Interviewer: What is the target, and where does the binder sit?

Designer: It is a polymerase beta nucleotidyltransferase domain-containing protein. The site is a helix and its flanking loops, mixing hydrophobic and charged residues. A 64-residue minibinder meets it with helices 1 and 3.

Interviewer: The target sequence is: MINENEKQIIITWAKKFNVRELFVFGSSLEKGSDANDIDLAVRGISPGDFFDFQGKLLRFLSKPVDVINLANKSGFTEAIEKNGVKIYEHTA

The starting binder, our first template, is: SRRKARRVFIETVASVLKHFGVGAREARRIAEEIWEKEIKDLSEEEVDEVFDEIAAAAKEIIEQ

Designer: All structures and binding effects here are computed, with none measured.

Interviewer: Would H19Y hurt how this binder sticks to the target?

Designer: No, it's predicted to help, actually. His19, on binder helix 1, touches target Phe51, while tyrosine reaches target Pro47 as well. The larger ring probably covers more of that hydrophobic patch. This mutant becomes the template.

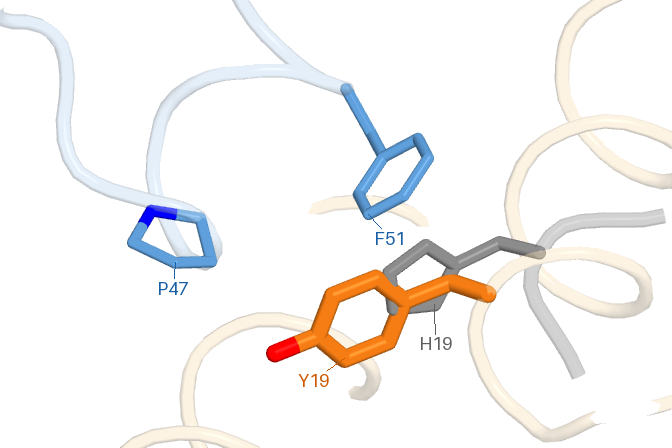
H19Y beside target Pro47 and Phe51, with the old side chain gray, the new one orange and target residues blue. These views use one predicted model apiece and draw its polar contacts as dashes; the text goes by what most predictions agree on, which may be fewer bonds.

Interviewer: Does the A55G mutant bind more tightly than the template?

Designer: No, less tightly, by prediction. Ala55, on binder helix 3, rests against target Asp52, and the mutant has no reliable placement. Glycine removes the methyl group and may loosen the helix.

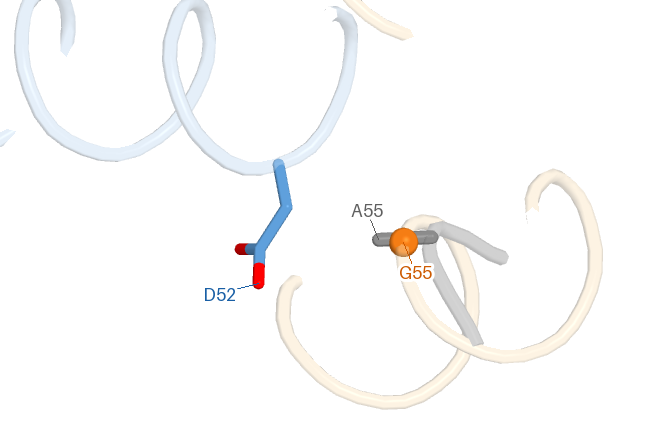
A55G beside target Asp52.

Interviewer: Does R7K/Y19F/E63R help or hurt?

Designer: It's predicted to hurt badly. In the template, Arg7 touches target Pro64, Tyr19 covers target Pro47 and Phe51, and Glu63 lies near the similarly charged target Asp49. The mutant's binding arrangement is uncertain, and no single replacement can be blamed.

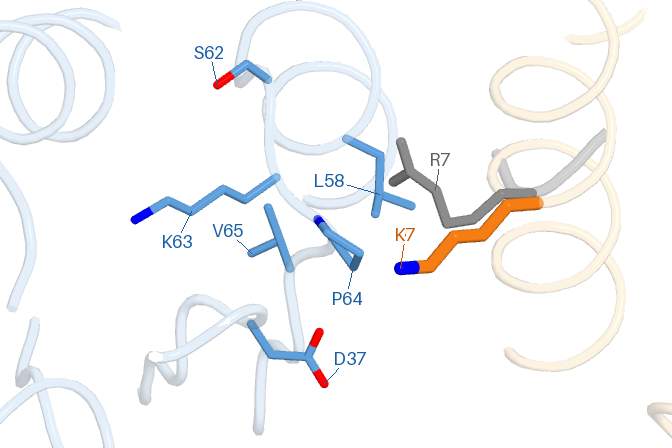
R7K laid onto the template's pose, near target Leu58, Lys63 and Pro64.

Interviewer: Does V16Q gain or lose affinity?

Designer: It loses predicted affinity. Both side chains touch target Phe51 from binder helix 1, but a polar amide probably suits that ring less than valine does.

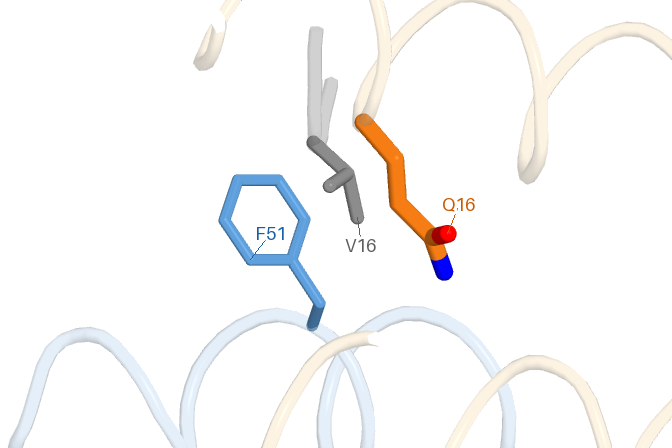
V16Q beside target Phe51.

Interviewer: Would K59G hurt binding?

Designer: Yes, it's predicted to hurt a lot. Lys59, on binder helix 3, lies against target Gly48 and forms a salt bridge with target Asp49. The mutant cannot be placed confidently, but glycine has no side chain for either job.

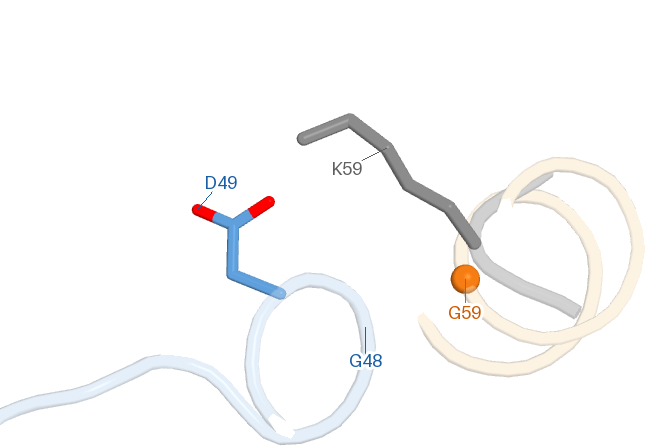
K59G beside target Gly48 and Asp49.

Interviewer: Does A55H bind more tightly than the template?

Designer: No, far less tightly in the prediction. Binder Ala55 fits against target Asp52, and no dependable arrangement emerges with histidine. Since glycine also loses, the spot seems to suit a small side chain over a ring or none.

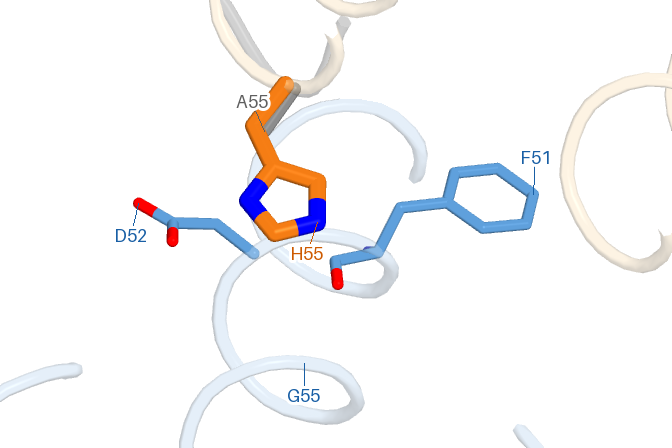
A55H among target Phe51, Asp52 and Gly55.

Interviewer: Does K4E/E11M/E63R help or hurt?

Designer: It hurts predicted binding severely. Binder Lys4 hydrogen-bonds to the backbone of target Arg59 and Leu61, binder Glu11 touches target Leu58, and binder Glu63 neighbors target Asp49. Glutamate cannot donate lysine's hydrogen bonds, which may matter, but the new contacts are unresolved and the replacements come together.

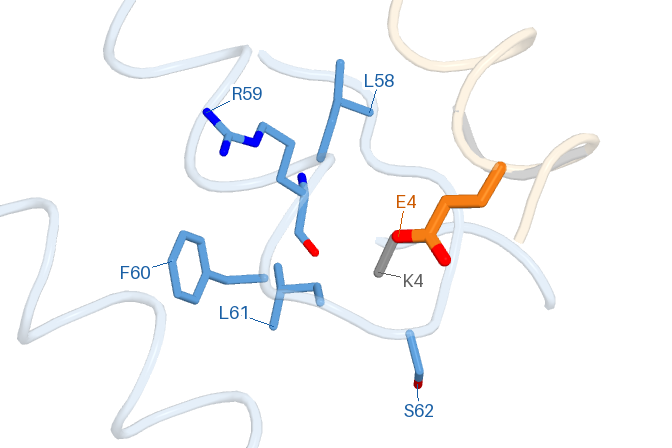
K4E laid onto the template's pose, near target Arg59 and Leu61.

Interviewer: Explain whether Y19R gains or loses affinity.

Designer: It's expected to lose affinity. The mutant's position is uncertain, but a flexible, charged arginine probably covers target Pro47 and Phe51 less well than binder Tyr19.

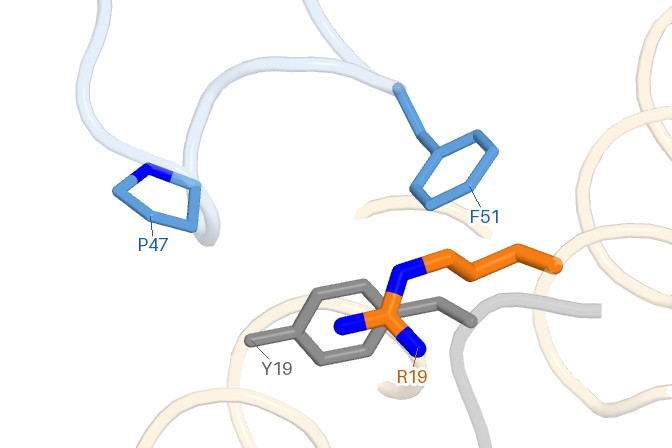
Y19R beside target Pro47 and Phe51.

Interviewer: Would A58V weaken the binder's hold?

Designer: No, it's predicted to strengthen it. Ala58, on binder helix 3, makes no lasting target contact, whereas valine reaches target Phe51. Its extra methyl groups plausibly fill a gap beside the ring. The template now includes A58V.

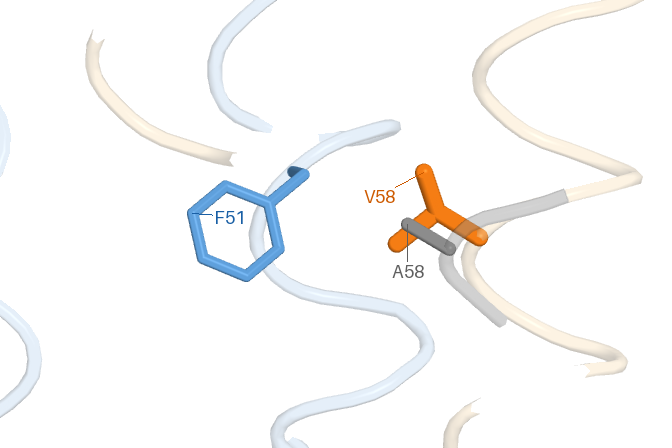
A58V beside target Phe51.

Interviewer: Does A5P bind more tightly than that template?

Designer: No, about as tightly, as modelled. Neither residue keeps contact with the target. Proline usually disrupts helices, but may be tolerated this near the start of binder helix 1. The template keeps alanine.

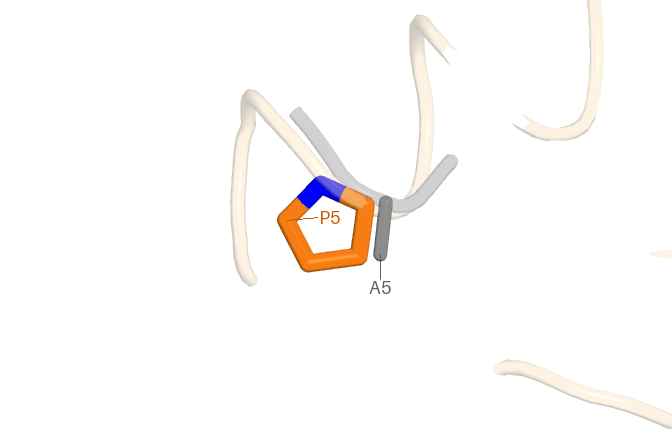
A5P, with no target residue close enough to draw.

Interviewer: Does K4R help or hurt?

Designer: It's predicted to hurt. Arginine keeps binder Lys4's hydrogen bonds to the backbone of target Arg59 and Leu61, but loses the packing against that Arg59. Shape seems to matter here as well as charge.

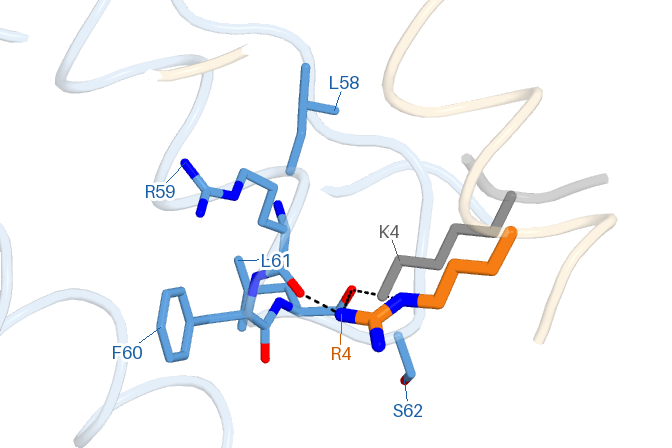
K4R beside target Arg59 and Leu61.

Interviewer: Does Y19N/D52E/K59R gain or lose affinity?

Designer: It loses a great deal of predicted affinity. The binder gives up the ring over target Pro47 and Phe51. It also lengthens Asp52, which pairs with target Lys56 and Arg59, and reshapes Lys59, which pairs with target Asp49. The charges are conserved, but without a trustworthy complex the cause stays open.

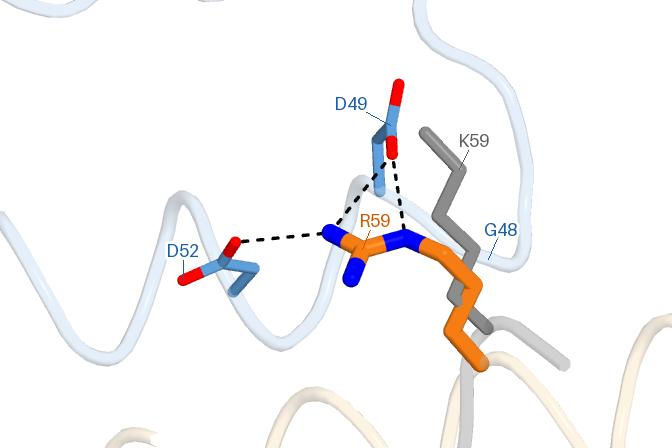
K59R near target Gly48, Asp49 and Asp52.

Interviewer: Would T12F/V16I/F51I hurt binding?

Designer: No, it's predicted to help greatly. Thr12, on binder helix 1, only grazes target Gln54, Gly55 and Leu58, while phenylalanine settles against target Phe51 and Gly55. Glycine's lack of a side chain may leave room for the ring. Binder Ile16 retains contact with target Phe51, and binder Ile51, on helix 3, with target Arg59.

Elsewhere, binder Ser15 loses contact with target Phe51, and the two chains' negatively charged Asp52 residues draw close. No replacement can take sole credit, and all three enter the template.

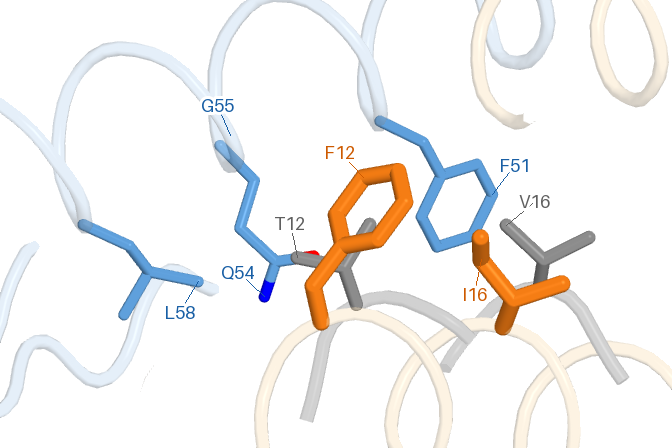
T12F and V16I near target Phe51, Gln54, Gly55 and Leu58.

Interviewer: Does R7I/I16V/A55I bind more tightly than the new template?

Designer: No, the prediction is far less tightly. The three positions still touch target Pro64, Phe51 and Asp52, respectively, and binder helix 1 even gains some packing. But binder Asp52 loses its salt bridge to target Lys56, and binder Asp48 stops resting against target Arg59. Bulk at binder position 55 may displace helix 3, though this mutant doesn't isolate that.

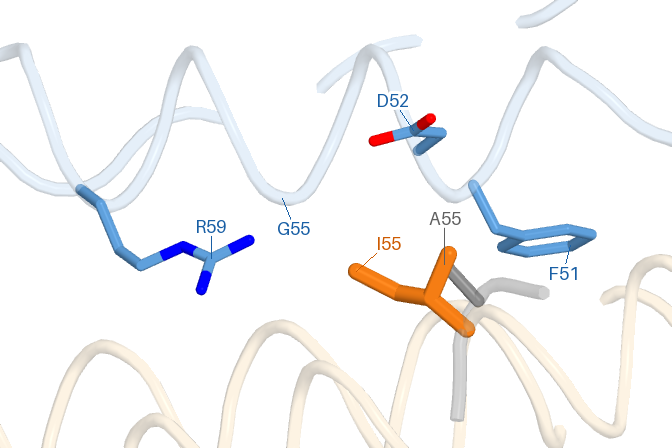
A55I among target Phe51, Asp52, Gly55 and Arg59.

Interviewer: Does F12M/I16T/E63H help or hurt?

Designer: It hurts computed binding sharply. Binder Met12 keeps target Gly55 but trades target Phe51 for Leu58, and binder Thr16 hardly reaches that Phe51. Binder His63 removes the like-charge pairing with target Asp49 and just brushes target Gly48. Uncovering the target's ring probably outweighs any electrostatic relief.

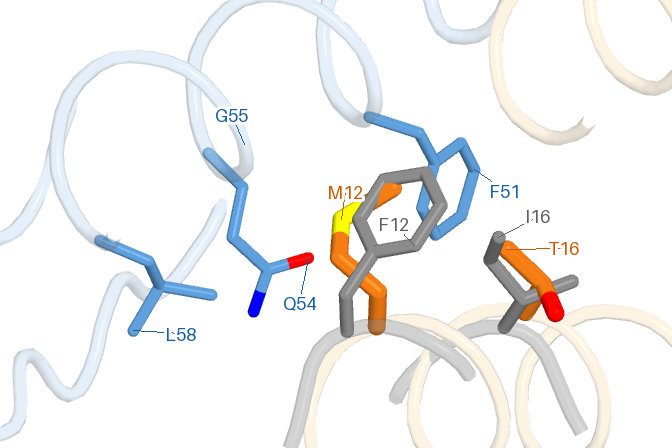
F12M and I16T near target Phe51, Gly55 and Leu58.

Interviewer: Explain whether R7W/E11M/V58F gains or loses affinity.

Designer: It's predicted to lose heavily. Binder Trp7 adds target Leu58 and Lys63 to its Pro64 contact, and binder Met11 touches target Pro64 as well as Leu58. Binder Phe58 still meets target Phe51, which regains binder Ser15 but loses binder Ile62. Crowding is possible, but the contacts don't clearly explain so large a loss.

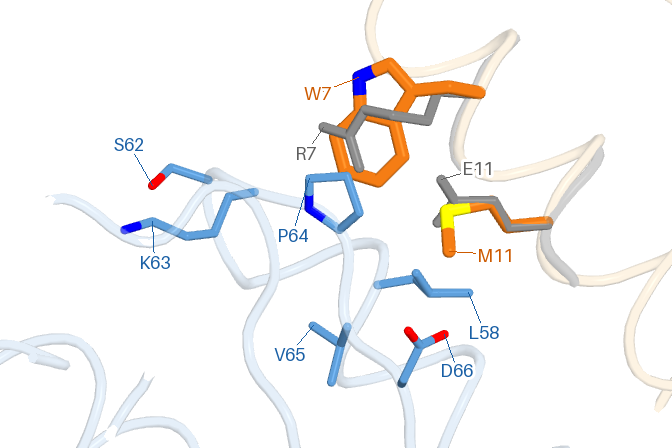
R7W and E11M near target Leu58, Lys63 and Pro64.

Interviewer: Would I16E hurt how the binder sticks?

Designer: Yes, it's predicted to hurt badly. Glutamate still touches target Phe51, as isoleucine does, but burying a charge against that ring is probably costly. That fits the loss with glutamine here.

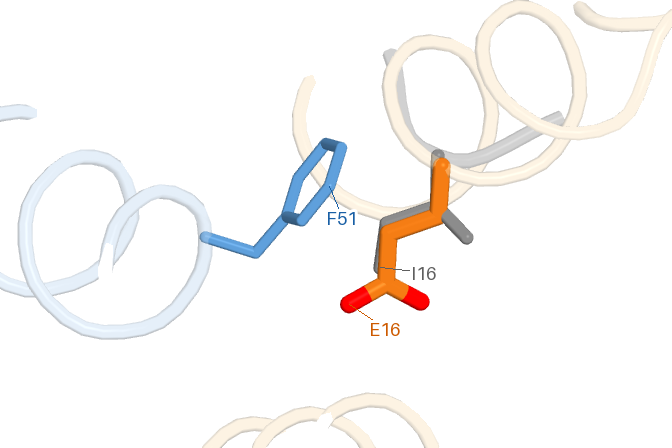
I16E beside target Phe51.

Interviewer: Which design comes out best overall?

Designer: The one carrying T12F/V16I/H19Y/F51I/A58V, which is predicted to bind far better than the start, with a confidently modelled interface.

Its sequence is: SRRKARRVFIEFVASILKYFGVGAREARRIAEEIWEKEIKDLSEEEVDEVIDEIAAAVKEIIEQ

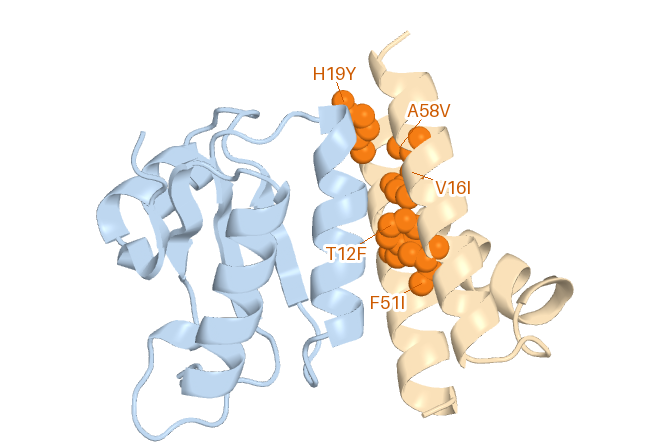
The whole final complex, with the target pale blue, the binder pale orange and side chains that differ from the start as orange spheres.

Interviewer: What does this target want from a binder?

Designer: The predictions favor a hydrophobic enclosure around target Phe51. The binder builds it from aromatics at 12 and 19 and branched aliphatic side chains at 16, 58 and 62, although Phe12 and Ile16 show their benefit only in a group with Ile51.

Around that patch, the favored design keeps Lys4 against the target backbone, Lys59 paired with target Asp49, and its own Asp52 paired with target Lys56 and Arg59. Alanine fares best among the residues tried at binder position 55.

On the binder, the predictions argue against polar or charged residues at 16, arginine at 4 or 19, glycine at 55 or 59, and bulk at 55. Extra contacts near target Pro64 are no guarantee of improvement.